Substitutions in a minibinder against an archaeal PepSY domain

The site posed a problem of mixed chemistry. Aromatic and aliphatic side chains, spread over a helix and neighboring loops, lay among charged groups, amides and accessible backbone. A binder had to cover the oily surfaces while leaving the polar groups with either water or a hydrogen-bonding partner. The target was a PepSY domain-containing protein from unclassified Nitrososphaerota, possibly a single domain of it, and the binder was a 75-residue helical minibinder. All structures and binding effects described here came from computation, and none was measured.

Target sequence: MTKDRGEGELFSKQTDASKVKDIARKFFQYNYSACSIESATLQNNTWSVKALVTLFGQHSDKTLVIDSKTGRIIN

Starting binder sequence: SNFNEEEVAVLGLVPLRLLQMMKKNLKKRLKRLKSMLKKSKSKKERKELRKEIRETRRRIRNVERVIREIKAANQ

Predicted starting complex, target first:
């Protein structure tokens, strides 16, 4: 039996994704004038949060890496 | 609740190397904002630039405080 338990993973991913998006938003707001979170992806106990950030009218894409167990920013 | 304390709380999740990079980038932003203010003749633009300068200085102080706290804890 090799079936993954999808429901639990979806609920956990959704709840943790909301938390890590908030952490990332607060972090990017320190260095940028605007921030829009595009995605949060969990792989190997590590969140990759992609955001569109704006500074001096210029837009760029940034990624923040967050430890899923501690909520600490890695990169 | 104290929103300033909540804003600073995210800095506690940031590794020291990234905090130092954030400080450097905020200081560069401050220099650019001051230069833009010196050149600006619009009342509306100058008011916004002064607000951004105050906010940037506050964020630099917050980042510097967290850096000091981390260094004190590490000895």
């Amino acid at each position: 039996m090799t079936k993954d338990r999808g429901e639990g993973e979806l609920f956990s991913k959704q709840t943790d994704a909301s938390k890590v998006k908030d952490i990332a938003r607060k972090f990017f707001q320190y260095n940028y004038s605007a921030c829009s979170i595009e995605s949060a992806t969990l792989q190997n106990n590590t969140w990759s949060v992609k955001a569109l950030v704006t500074l001096f009218g210029q837009h760029s894409d940034k990624t923040l890496v967050i430890d899923s167990k501690t909520g600490r920013i890695i990169n | 609740s104290n929103f300033n304390e909540e804003e600073v709380a995210v800095l506690g999740l940031v590794p020291l190397r990234l905090l130092q990079m954030m400080k450097k980038n905020l200081k560069k932003r401050l220099k650019r904002l001051k230069s833009m203010l010196k050149k600006s003749k619009s009342k509306k633009e100058r008011k916004e630039l002064r607000k951004e300068i105050r906010e940037t200085r506050r964020r630099i102080r917050n980042v510097e405080r967290v850096i000091r706290e981390i260094k004190a804890a590490n000895q």

In the starting model, the binder's first helix and the following loop lay against target Ile23, Lys26, Phe27, Tyr30, Arg72 and Ile73. Its second helix ran from target Asn75 past Asn31 to Leu55 and Phe56, and its third reached Gln29 and Tyr30. Each variant was built from the best design at that point, called the parent sequence, and was compared with it.

Variant 1. Compared with the parent sequence, the binder carrying L18M/R59K showed a gain in predicted affinity. In the binder's second helix, Leu18 had touched only target Asn75, whereas Met18 also reached Phe27 and Ile73. In the third helix, Lys59 did what Arg59 had done, hydrogen-bonding to the backbone of target Gln29 and resting against Tyr30. Binder Glu7 and Val10 also made new contacts with Tyr30. The longer, flexible methionine plausibly covered more hydrophobic surface, but this variant could not separate the two substitutions. Both were carried forward.

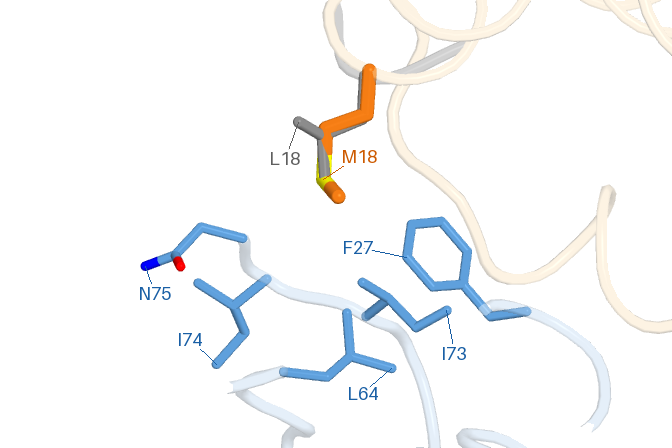
L18M is shown with target Phe27, Leu64, Ile73, Ile74 and Asn75, with the old side chain gray, the new one orange and target residues blue. Each close-up shows one of several predicted models, with close polar atoms joined by dashes; only those that persist from model to model count as bonds in the text.

Variant 2. With E6S/M22R, predicted affinity worsened sharply. In the parent, binder Glu6 in the first helix formed a salt bridge with target Lys26, and Met22 in the second lay against Phe27, Tyr30 and Asn31. The variant could not be placed reliably on the target, so its contacts were unknown. Serine removed the charge needed for the salt bridge, while arginine brought a charge to a largely aromatic surface. Either could have been costly, and neither was kept.

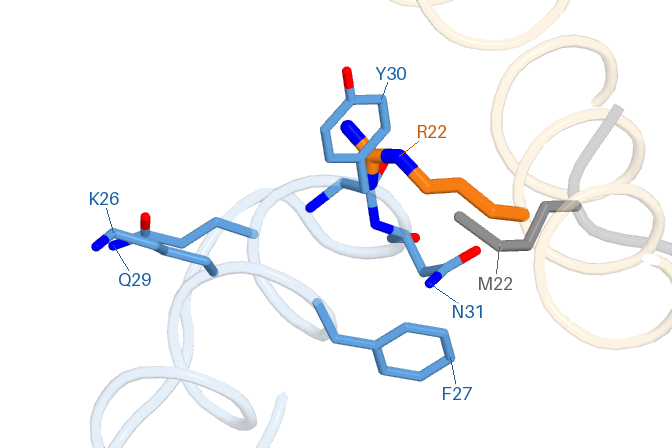
M22R, laid onto the earlier design's pose, is shown with target Lys26, Phe27, Gln29, Tyr30 and Asn31.

Variant 3. With L26F, modelled binding went up. Leu26, in the binder's second helix, had touched target Tyr30, and Phe26 reached both Tyr30 and Asn31. The broad ring probably covered this end of the target helix more fully. Nearby contacts shifted too: binder Lys59 traded its hydrogen bond to the Gln29 backbone for bonding to Tyr30, and the Tyr30 contacts that Glu7 and Val10 had recently gained were lost. The parent sequence now carried L18M/L26F/R59K.

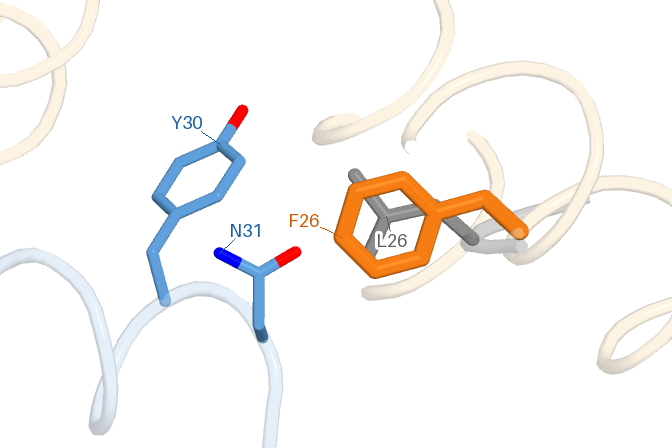
L26F is shown with target Tyr30 and Asn31.

Variant 4. The outcome of P15V was a large loss of predicted binding. Pro15, in the loop between the binder's first two helices, had rested against target Ile73, and the variant gave no dependable model of the complex. Valine is also small and nonpolar, so hydrophobicity alone seemed insufficient. Proline's ring restricts the backbone and may have held the loop in a shape that fitted the target. The proline stayed.

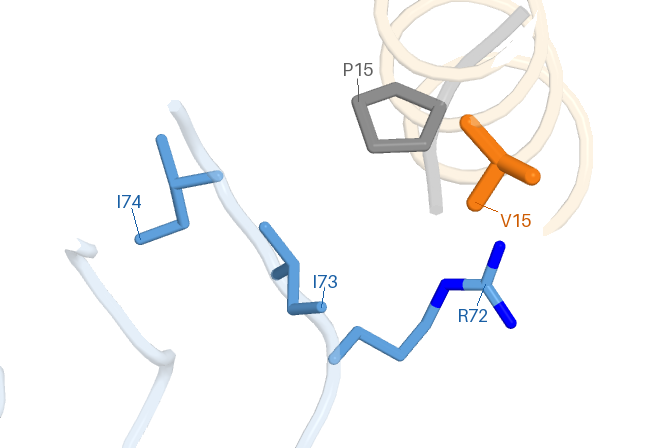
P15V, laid onto the earlier design's pose, is shown with target Arg72, Ile73 and Ile74.

Variant 5. Relative to the parent sequence, the binder carrying F26Y showed a large loss of predicted affinity. Binder Tyr26 stayed against target Tyr30 and added a hydrogen bond to its backbone, but lost the contact phenylalanine had made with Asn31. Leucine had also lacked that contact, so its absence hardly explained a drop this large. The hydroxyl may have displaced the ring or cost more to strip of water than its bond repaid. Phe26 was retained.

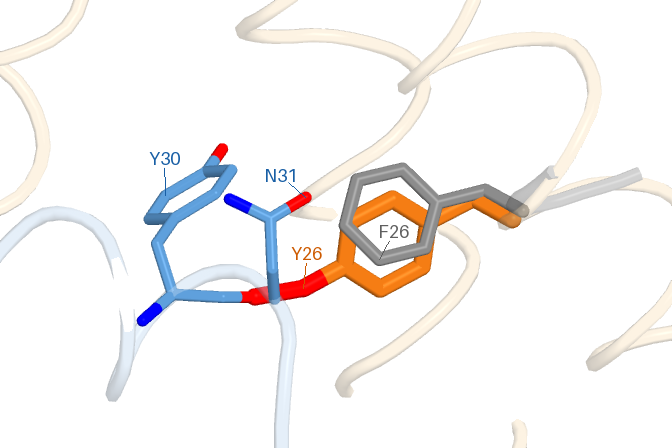
F26Y is shown with target Tyr30 and Asn31.

Variant 6. With E6Q, predicted affinity was maintained. In this parent, binder Glu6 only grazed target Lys26, and Gln6 made no persistent contact with the target. The charge thus appeared dispensable here. That cast some suspicion on M22R in variant 2, although both the parent and the replacement at position 6 had differed there. The parent sequence was unchanged.

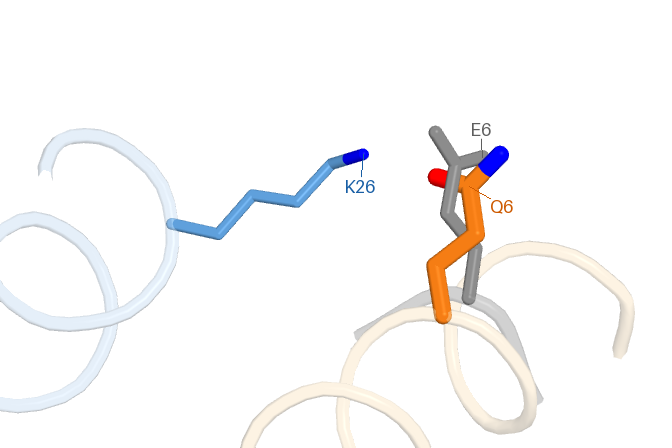
E6Q is shown with target Lys26.

Variant 7. With K59R, modelled binding stayed about where it was. Restoring arginine to the binder's third helix preserved lysine's arrangement against target Tyr30, including the hydrogen bonds involving backbone atoms. Either long, basic side chain seemed to serve. This suggested that L18M had supplied the gain in variant 1, though the comparison was made with Phe26 present. Lys59 was kept.

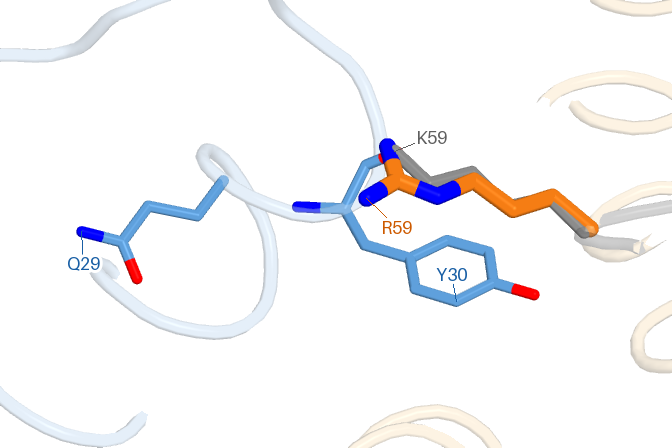
K59R is shown with target Gln29 and Tyr30.

Variant 8. The outcome of R32Q was no real change in predicted binding. Arg32, in the binder's second helix, had lain against target Phe56, and Gln32 did the same. Arginine can attract an aromatic ring through its positive charge, but any such attraction apparently mattered little here. The substitution was not adopted.

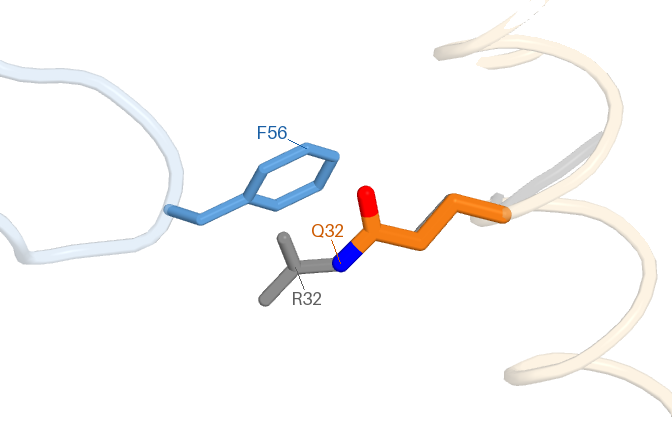
R32Q is shown with target Phe56.

Variant 9. Against the parent sequence, the binder carrying R32A showed essentially no change in predicted affinity. Binder Ala32 was too short to do more than brush target Phe56, so most of arginine's contact could be given up. Binder Arg29, Leu33 and Met36 also bordered that ring in the parent and may have covered it adequately. Arg32 remained.

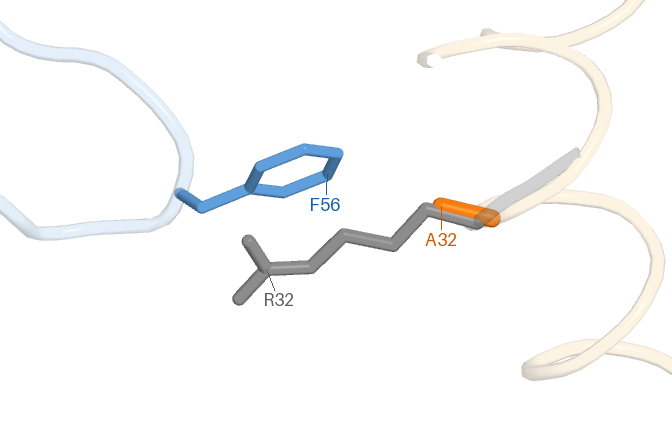
R32A is shown with target Phe56.

Variant 10. With R32K, predicted affinity was again maintained. Binder Lys32 kept both the positive charge and the contact with target Phe56. Since glutamine and alanine had done equally well, neither feature appeared to control the result. The parent sequence stood.

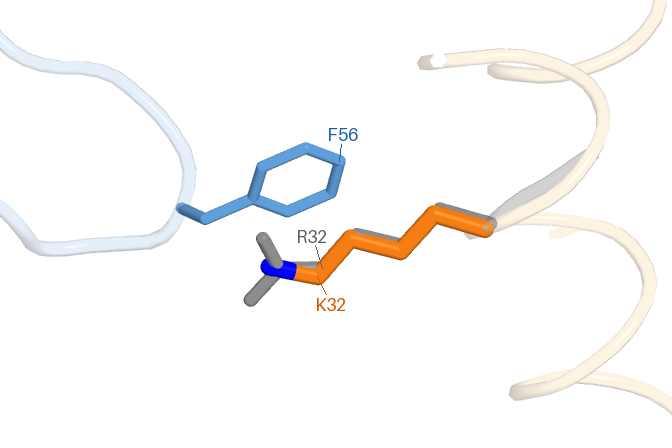
R32K is shown with target Phe56.

Variant 11. With M22F, modelled binding fell steeply. In this parent, binder Met22 touched target Tyr30 and Asn31. Phe22 kept Asn31 but exchanged Tyr30 for Phe27. A rigid ring probably could not follow the path of the flexible methionine, and it may have crowded the binder's own Phe26 one helical turn away. Met22 was retained.

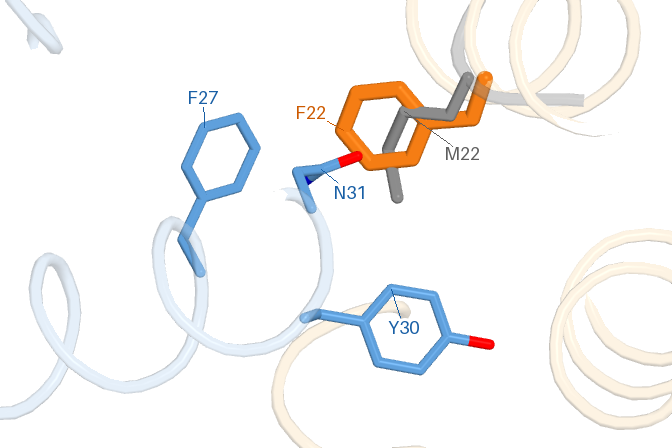
M22F is shown with target Phe27, Tyr30 and Asn31.

Variant 12. The outcome of P15W/L33W was a large loss of predicted binding. Binder Pro15 had met target Ile73 from the loop, and Leu33 had met Phe56 from the second helix. With both tryptophans present, no trustworthy bound arrangement emerged. Losing proline had been enough to cause such a result in variant 4, but bulk at position 33 could also have contributed. Neither substitution was carried forward.

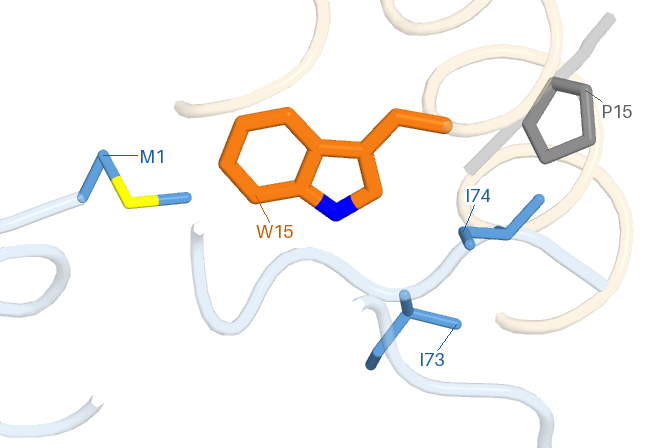
P15W is shown with target Met1, Ile73 and Ile74.

Variant 13. In comparison to the parent sequence, the binder carrying P15D/R32Y showed a loss of predicted affinity. Binder Asp15 only skimmed target Arg72, Ile73 and Ile74, where proline had sat against Ile73, and binder Arg17 lost its hydrogen bond to the Ile74 backbone. Tyr32 preserved arginine's contact with target Phe56. The tolerance of position 32 pointed toward the loop as the cause, without proving it. The contacts did not explain why this variant suffered less than P15V. It was set aside.

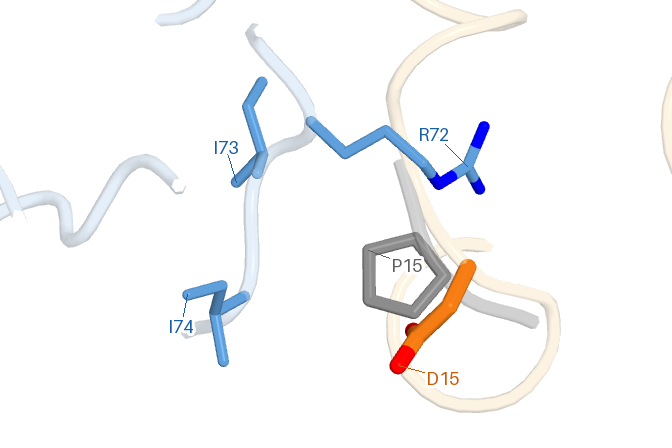
P15D is shown with target Arg72, Ile73 and Ile74.

Variant 14. With R32L, predicted affinity held steady. Binder Leu32 replaced arginine against target Phe56, yet a fully nonpolar partner for the ring brought no advantage. This fitted a position at the rim of the interface, where side-chain identity mattered little. Arg32 stayed.

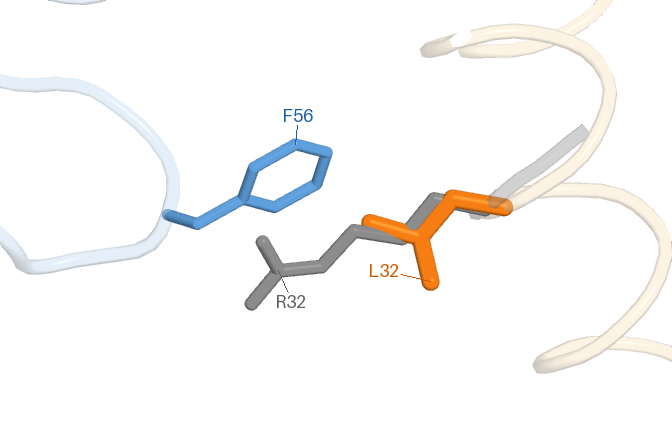
R32L is shown with target Phe56.

Variant 15. With V63T, modelled binding stayed level. Val63, in the binder's third helix, had made a nonpolar contact with target Tyr30, and the similarly shaped Thr63 formed a hydrogen bond to it instead. The bond may have just offset the lost hydrophobic contact and the cost of desolvating a hydroxyl. Val63 was kept.

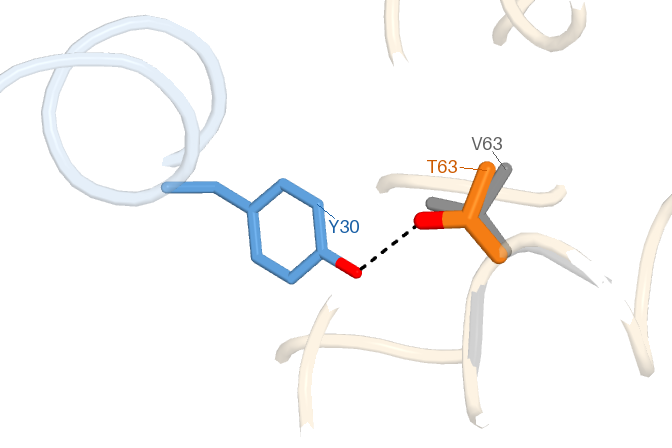
V63T is shown with target Tyr30.

Variant 16. The outcome of V14F was a large loss of predicted binding. Val14, in the binder's loop, had touched target Phe27, and Phe14 reached Ile73 as well. However, binder Val10 lost its contact with Phe27, and the backbone of Gly12 lost its hydrogen bond to target Arg72. The larger ring seemed to gain its own contact by pushing the end of the first helix out of position. Val14 was retained.

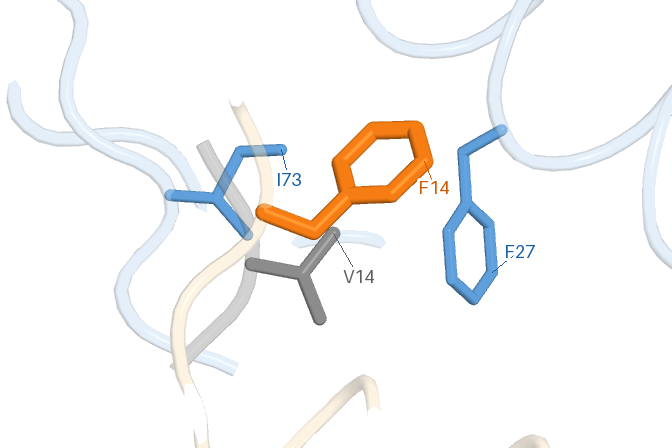
V14F is shown with target Phe27 and Ile73.

Variant 17. Compared with the parent sequence, the binder carrying E7Y showed no appreciable change in predicted affinity. Glu7, in the binder's first helix, had touched target Tyr30. Tyr7 spread across Lys26, Gln29 and Tyr30 and hydrogen-bonded to Gln29. The contacts did not explain why this wider footprint brought no benefit, and the substitution was not adopted.

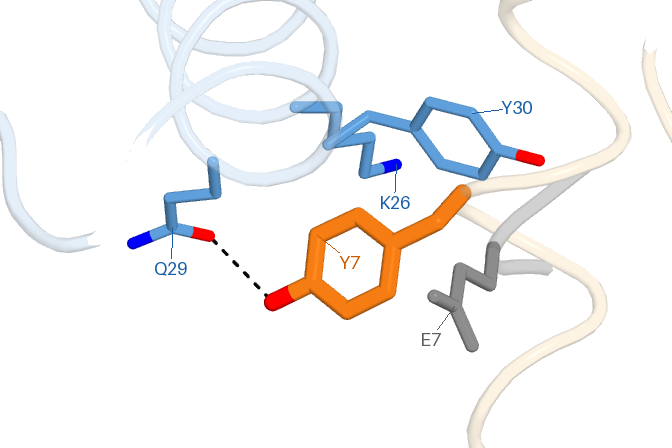
E7Y is shown with target Lys26, Gln29 and Tyr30.

The best design overall was variant 3, carrying L18M/L26F/R59K. It was predicted to bind better than the starting design, and its interface was modelled with confidence.

Final binder sequence: SNFNEEEVAVLGLVPLRMLQMMKKNFKKRLKRLKSMLKKSKSKKERKELRKEIRETRRKIRNVERVIREIKAANQ

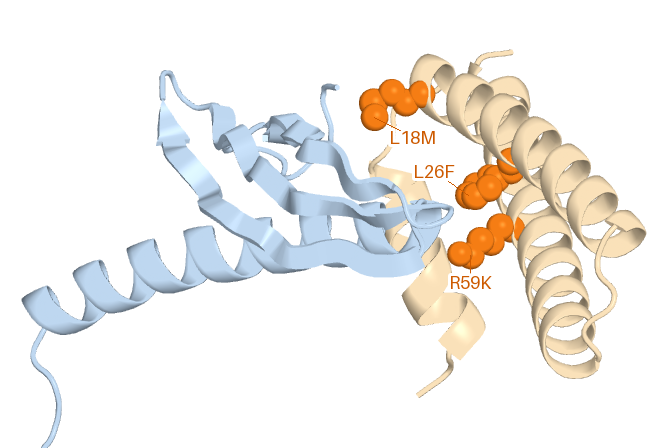
The whole final complex is shown with the target pale blue, the binder pale orange and the side chains that differ from the start as orange spheres.

The predictions favored closely fitted, nonpolar coverage of target Phe27, Tyr30, Asn31 and Ile73. On the binder's second helix, that meant flexible methionines at positions 18 and 22 and phenylalanine at 26. In the loop, it meant a compact Val14 and proline at 15. The neighboring backbone hydrogen bonds, from binder Gly12, Leu13 and Arg17 to target Arg72, Ile73 and Ile74 respectively, appeared worth preserving, although those binder residues were never varied.

Elsewhere the predictions allowed more freedom. Beside target Tyr30, binder position 59 accepted lysine or arginine, 63 accepted valine or threonine, and 7 accepted glutamate or tyrosine. Position 6 tolerated loss of its charge, and 32 tolerated every single substitution tried. The needs of binder Arg29, Leu33 and Met36 around target Phe56 remained open. The predictions argued against replacing binder Pro15, placing phenylalanine at 14 or 22, adding a hydroxyl to Phe26 and, less certainly, putting a charge at 22. An added contact or hydrogen bond was not enough by itself, and side chains that left the surrounding fit intact were generally favored.